Nanobody design against an ABM domain-containing protein from Gimesia aquarii

The surface this nanobody covers on the Gimesia aquarii ABM domain-containing protein is a mostly helical stretch near the C-terminus, together with a loop from earlier in the chain. A structure prediction model supplies every structure and outcome described here, and none has been measured.

The target sequence is: MIMSEKVIVEWAPFTLAEGISEPALLKASEALQEGFLRKQKGFLRRDLLKREGRQWVDVIHWASNEDASSAMQAVNESTSCQAYFQLMENIEAAEGDMVHFTKVRSWE

The starting nanobody is: QVQLQESGGGLVQPGGSLRLSCAASGSISSFKALGWYRQPPGKQREWVATILSDGSTEYADSVKGRFAISRDNAKNTVYLQMNDLKPEDTAVYYCNALRGFKHSWGQGTQVTVSS

Predicted structure:
């Protein structure tokens, strides 16, 4: 058993804007992954999850809270981040619904 | 707080063209993403097109190949060239600017495509 203290899991729900197809979202998501997230210090893993309707969740694992916080400050200078955010219906609500968890334990 | 004002809407026949303009009260160079949305009669607002500060563009499938978004930073204006217009394109068109997590919207301009 490996205990992974200090790994931070970002839970980022959002509503996809009306008129955006899933392929369009995935294209912007690939650009976000390659143009921004992969380059961020402490980025570990990302999953994009889908619910009913236009409800989605980005789940991102960070090596530390400082790394997650630094990435959030950097989004304004990233074209791929802004392109991705443009596809969201209500970014203010998405920001307010974002939460962080400390990963206490994982099993494989 | 940036103010956005759309213009160039009107009545046009199917197959026709219109160019929409969106004038900003301040510099658009500070916005990483600018876009157009539309609200068809009785429907929810839907995304149409986005242009980024690096000039890259994306379009909704329904308008791809017919519409072209562009920006002129010197004039603080974003444009939507709409070609081969169809009755389905009838809507109020809104300009949008995104800075961080906050959308700024214009008041809209009506486009009606009718024979």

Numbering is sequential along each chain, with no antibody scheme. Each variant is built on and compared with the template, the best design up to that point. All replacements are in the nanobody.

Per the model, H103K probably enhances recognition of the target. In CDR3, His103 simply rests against the target's Ile91. Lysine keeps that contact, adds one with Gln86 and donates a hydrogen bond to the backbone of Met88. A long, flexible donor seems well suited to reaching the exposed backbone there. The variant becomes the template.

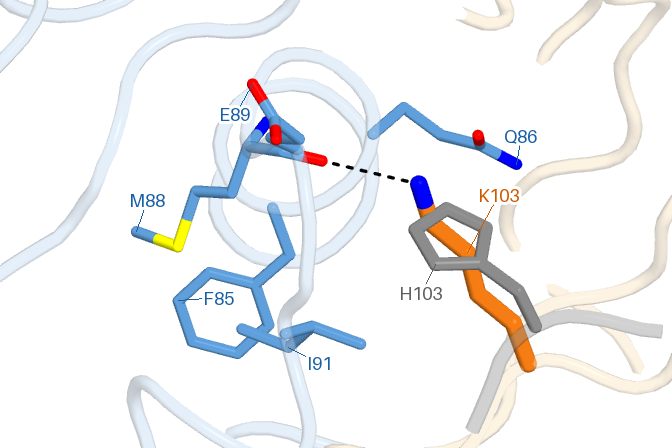
H103K beside target Gln86, Met88 and Ile91, with the old side chain gray, the new one orange and target residues blue. The close-ups each come from a single predicted structure, whose polar contacts are dashed; the discussion ignores those that don't recur across predictions.

Carrying L98N, the modelled complex appears more stable than with the template. Leu98, also in CDR3, lies against the target's Gln82, Phe85 and Gln86. Asparagine is similar in shape, but its amide hydrogen-bonds to the Gln82 backbone and to Gln86, suggesting that leucine leaves these polar groups without a good partner. The nanobody's Thr50 also gains a bond to Gln86. Asn98 is carried forward.

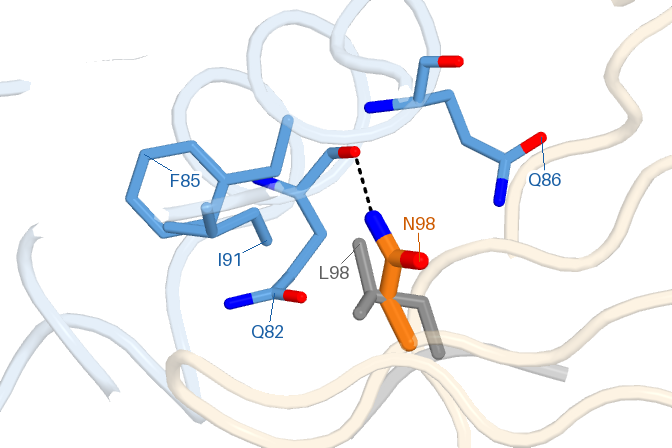
L98N among target Gln82, Phe85 and Gln86.

Versus the template, the G35F variant is predicted to be much the weaker binder. Gly35, at the end of CDR1, only grazes the target's Gln86. Phenylalanine instead meets Ala17 and Ile20, with the nanobody docked differently. The likely reading is that the original arrangement has no room for a ring. The template keeps its glycine.

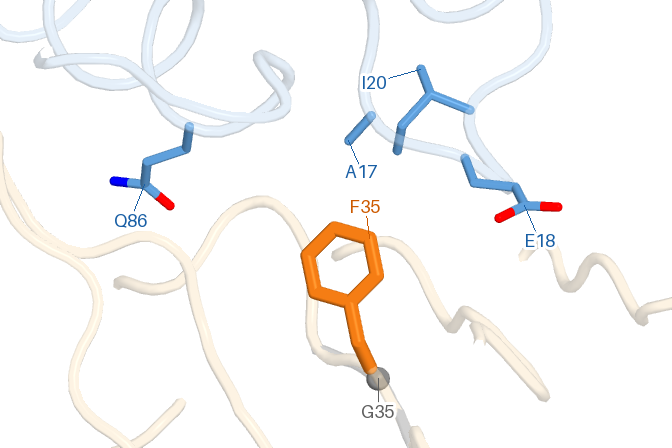
G35F with target Ala17, Glu18, Ile20 and Gln86, the old binder overlaid on the new pose.

In the F31V variant, the computed association with the target is about as strong as in the template. Neither side chain at this CDR1 position makes lasting contact with the target, which probably explains why the ring is dispensable. Phe31 stays.

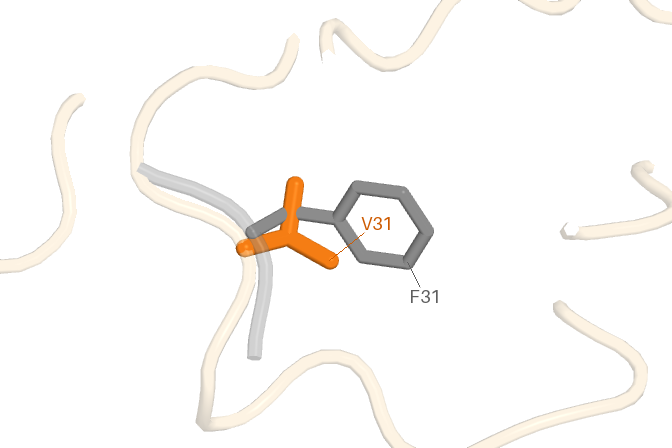
F31V, with no target residue near enough to be drawn.

If G35R goes ahead, the template is expected to be by far the better binder. Arginine puts a long, charged side chain where glycine just brushes the target's Gln86, and the model cannot place the nanobody reliably. There are no new contacts to interpret, but crowding would fit both this result and the one for phenylalanine. The variant is dropped.

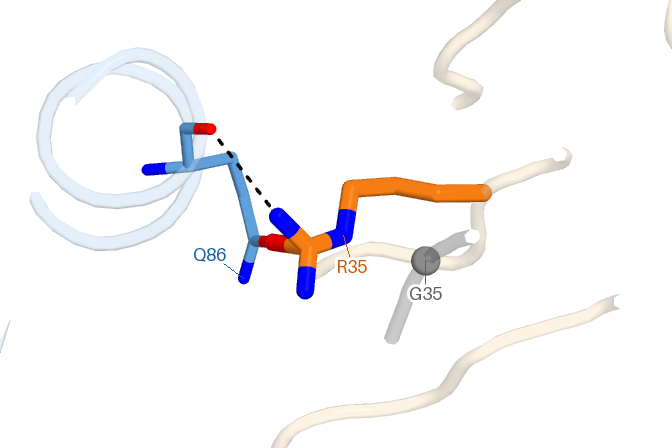
G35R next to target Gln86.

According to the model, N98V probably impairs recognition severely. Valine touches the target's Gln82, Gln86 and Ile91, but cannot reproduce the hydrogen bonds of asparagine. The links from the nanobody's Thr50 to Gln86 and from its Tyr37 to the Met88 backbone also disappear. Nonpolar contact seems a poor substitute for this network, and Asn98 remains.

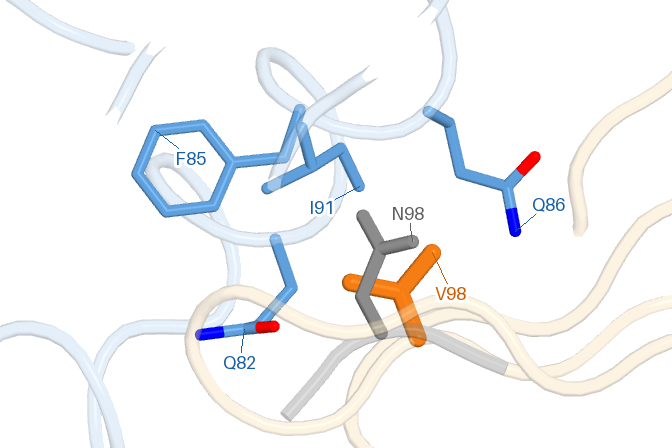
N98V among target Gln82, Phe85, Gln86 and Ile91.

With A33P, the predicted complex appears far less stable than with the template. Ala33 in CDR1 fits against the target's Gln82 and Gln86, whereas the proline variant has no dependable docking position. Proline removes a backbone NH and restricts the chain, so it may distort this closely fitting segment. Alanine is retained.

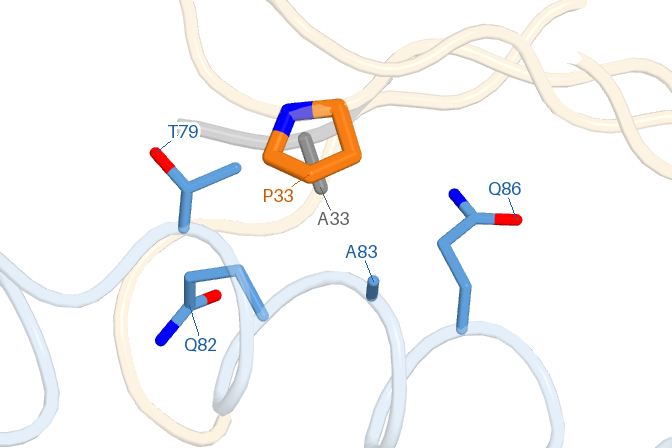
A33P near target Thr79, Gln82, Ala83 and Gln86.

Against the template, S56I/E58M/K103R is predicted to be a much stronger binder. In CDR2, position 56 has no consistent target contact as serine or isoleucine. Nearby, Glu58 hardly reaches the target's Lys27, while methionine settles against Leu87, a natural hydrophobic pairing. In CDR3, Lys103 already bonds to the target backbone at Phe85 and Met88. Arginine, with more donor groups, extends this to Gln86 and stays against Ile91, while its own backbone bonds to Glu92. The changes at 58 and 103 both offer plausible explanations, but their shares cannot be separated. All three replacements enter the template.

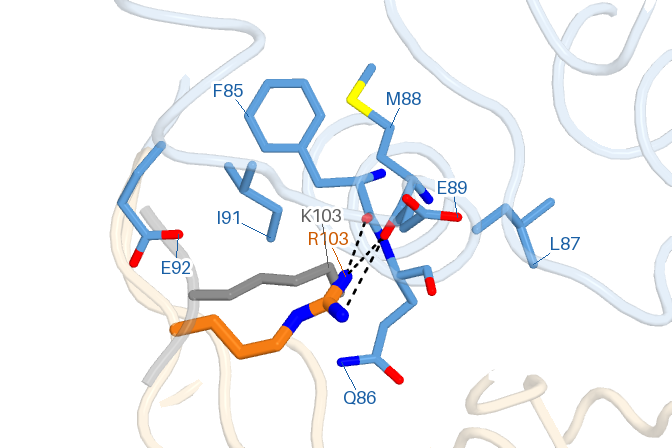
K103R beside target Phe85, Gln86, Met88, Ile91 and Glu92.

In the K32R variant, predicted binding is about as strong as in the template. Lys32 in CDR1 forms a salt bridge with the target's Glu77 and touches Gln82. Arginine trades the bridge for a hydrogen bond to the Glu77 backbone and spreads onto Ser78 and Thr79. Either long, positive side chain apparently serves this polar patch, so that particular bridge seems optional. Lys32 stays.

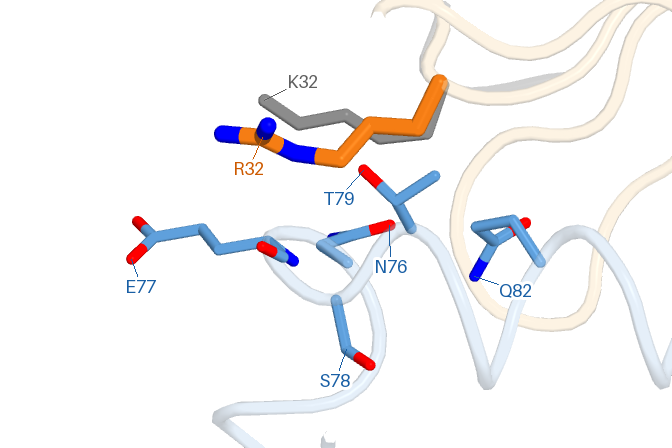
K32R along target Glu77, Ser78, Thr79 and Gln82.

Should F101I go ahead, the model expects the template to outperform it by a wide margin. Phe101 in CDR3 occupies a largely hydrophobic site formed by the target's Met72, Val75, Phe85, Ile91, Glu95 and Met98. Isoleucine loses Met72, Val75 and Met98, and the nanobody's Tyr37 and Ser53 also give up contacts. Hydrophobicity alone seems insufficient without the reach and breadth of the ring. Phe101 is kept.

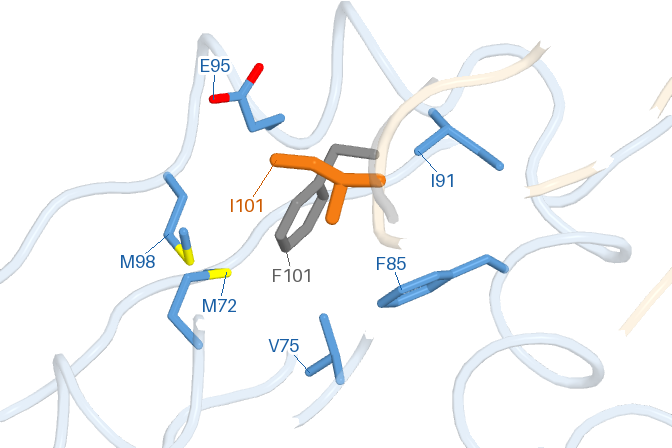
F101I among target Met72, Val75, Phe85, Ile91 and Met98.

The model indicates that G35K probably impairs recognition severely. As with arginine, a residue that scarcely meets the target's Gln86 becomes long and charged, and no trustworthy complex emerges. Lysine's slimmer tip makes no evident difference, which again suggests too little space. Gly35 remains.

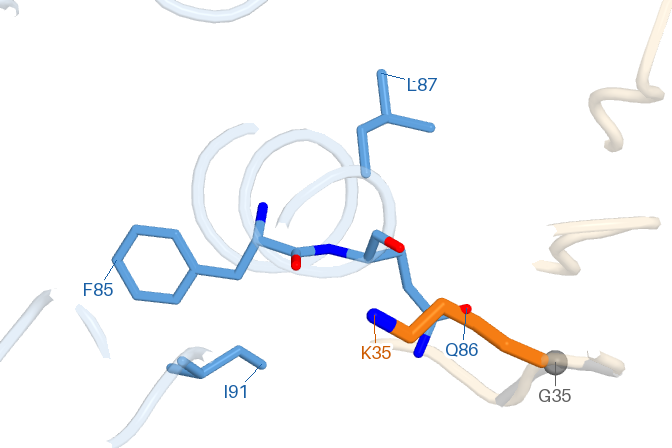
G35K near target Phe85, Gln86, Leu87 and Ile91, the variant overlaid on the earlier design's pose.

Carrying M58E/N98I/R103H, the computed complex appears far less stable than with the template. Glu58 forms a salt bridge with the target's Lys27 in place of methionine's contact with Leu87. Ile98 leans on Phe85 and Gln86 without asparagine's hydrogen bonds. His103 touches Gln86 and Ile91 but lacks arginine's bonds to the target backbone. No single replacement can be blamed, although the salt bridge apparently fails to offset the combined losses. None is adopted.

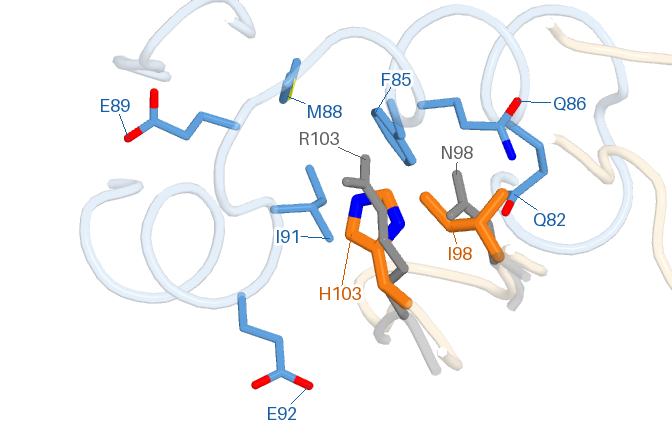
R103H and N98I with target Gln82, Phe85, Gln86, Met88 and Ile91.

Versus the template, the K32L variant is probably a much weaker binder in the model. Leucine lies against the target's Asn76, Glu77, Ser78 and Gln82, but offers neither lysine's salt bridge nor arginine's hydrogen bond. This patch seems to need a charged or polar partner. Farther off, the nanobody's Tyr37 loses Ala17 and Met88, and Trp47 loses its backbone pairing with Glu18, so the fit may loosen more widely. Lys32 is retained.

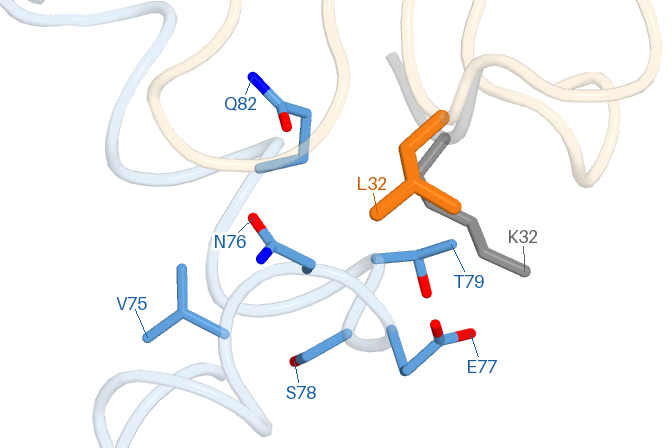
K32L along target Asn76, Glu77, Ser78 and Gln82.

In the N98L variant, the modelled association is weaker than in the template. Leucine returns to its contacts with the target's Gln82, Phe85 and Gln86, and the amide's hydrogen bonds vanish. This supports the earlier preference for asparagine, now with different neighbours. The penalty is milder than valine's, perhaps because leucine is closer to asparagine in shape, though the templates differ. Asn98 stays.

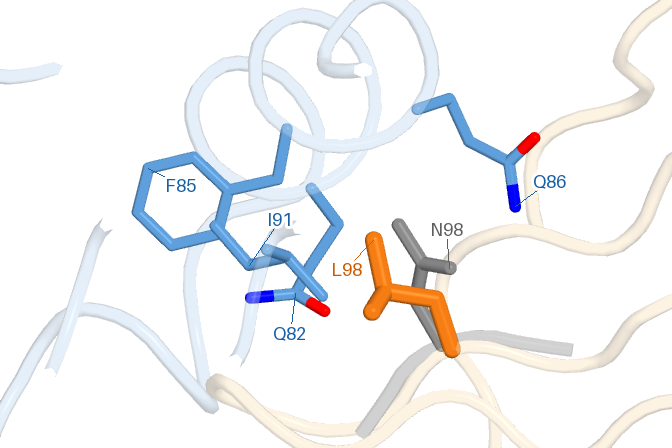
N98L among target Gln82, Phe85 and Gln86.

If G35N/G100E/R103K goes ahead, the template is predicted to be the better binder by far. The variant adds a side chain near the target's Gln86, puts an acid at a CDR3 glycine whose backbone bonds to Asn76 and Gln82, and removes the arginine that grips the backbone around Met88. The model finds no convincing placement, so contacts cannot assign the cause. Lys103 works in earlier templates, which casts more suspicion on the glycine replacements. The template is unchanged.

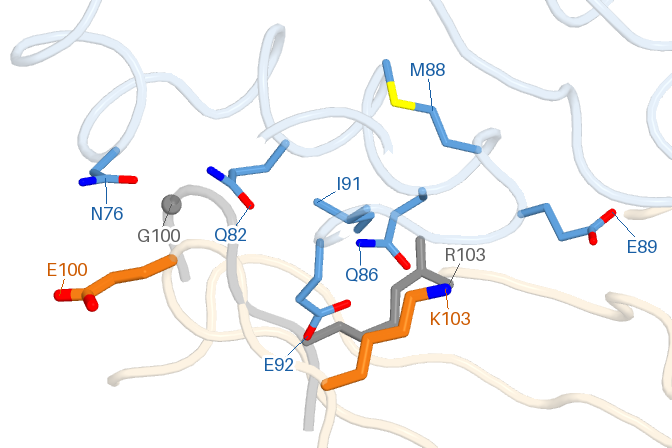
R103K and G100E with target Asn76, Gln82, Gln86, Met88 and Glu92.

Per the model, G100W probably causes a large loss of recognition. Tryptophan touches the target's Asn76 and preserves the backbone hydrogen bond to it, but the bond to Gln82 is gone. The adjacent Phe101 also loses the target's Ile91, and Trp47 its pairing with Glu18. A bulky residue may keep CDR3 from seating closely. Gly100 is kept.

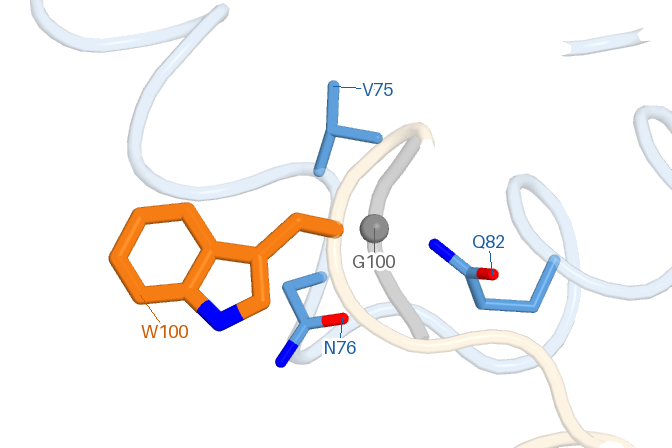
G100W beside target Val75, Asn76 and Gln82.

With G100L, the predicted complex appears far less stable than with the template. Leucine likewise rests on the target's Asn76 and keeps that backbone bond while losing the one to Gln82. Since a smaller side chain has the same effect, the loop may depend on glycine's compactness or backbone freedom. This variant is also set aside.

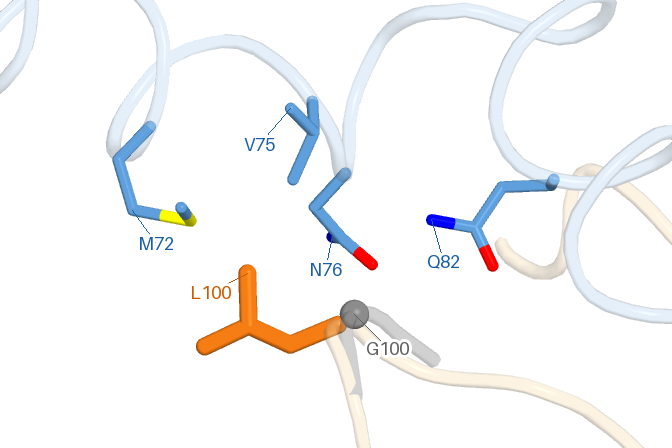
G100L beside target Met72, Val75, Asn76 and Gln82.

The best design overall carries S56I/E58M/L98N/H103R relative to the start. It is predicted to bind far better, with a confidently modelled interface.

Its sequence is: QVQLQESGGGLVQPGGSLRLSCAASGSISSFKALGWYRQPPGKQREWVATILSDGITMYADSVKGRFAISRDNAKNTVYLQMNDLKPEDTAVYYCNANRGFKRSWGQGTQVTVSS

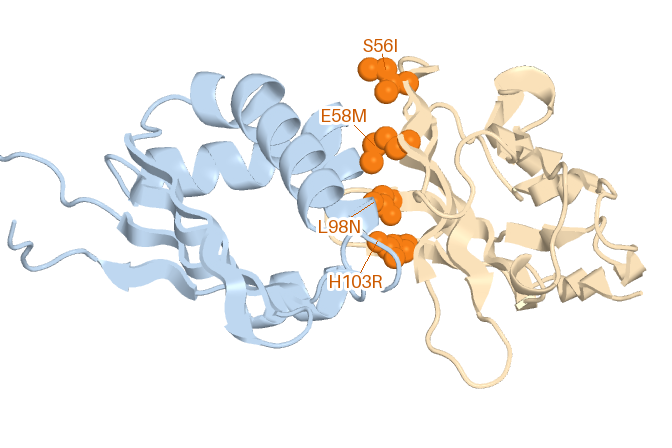
The whole final complex, with the target pale blue, the nanobody pale orange and side chains that differ from the start as orange spheres.

The predictions favor a binder that surrounds the target's Gln86 with polar partners. Asn98 has direct support, while Tyr37, Thr50 and Asn96 join the network but are untested. Position 103 favors a long hydrogen-bond donor, lysine or arginine, for the target backbone from Phe85 to Met88. Position 101 favors a phenylalanine ring reaching Met72, Val75 and Met98, and position 32 a long, positive side chain near Glu77. Met58 against Leu87 is plausible but never tested alone, and positions 31 and 56 make no steady contact. The predictions argue against added bulk at Gly35 or Gly100, proline at 33, a smaller aliphatic residue at 101, and nonpolar side chains at 32 or 98.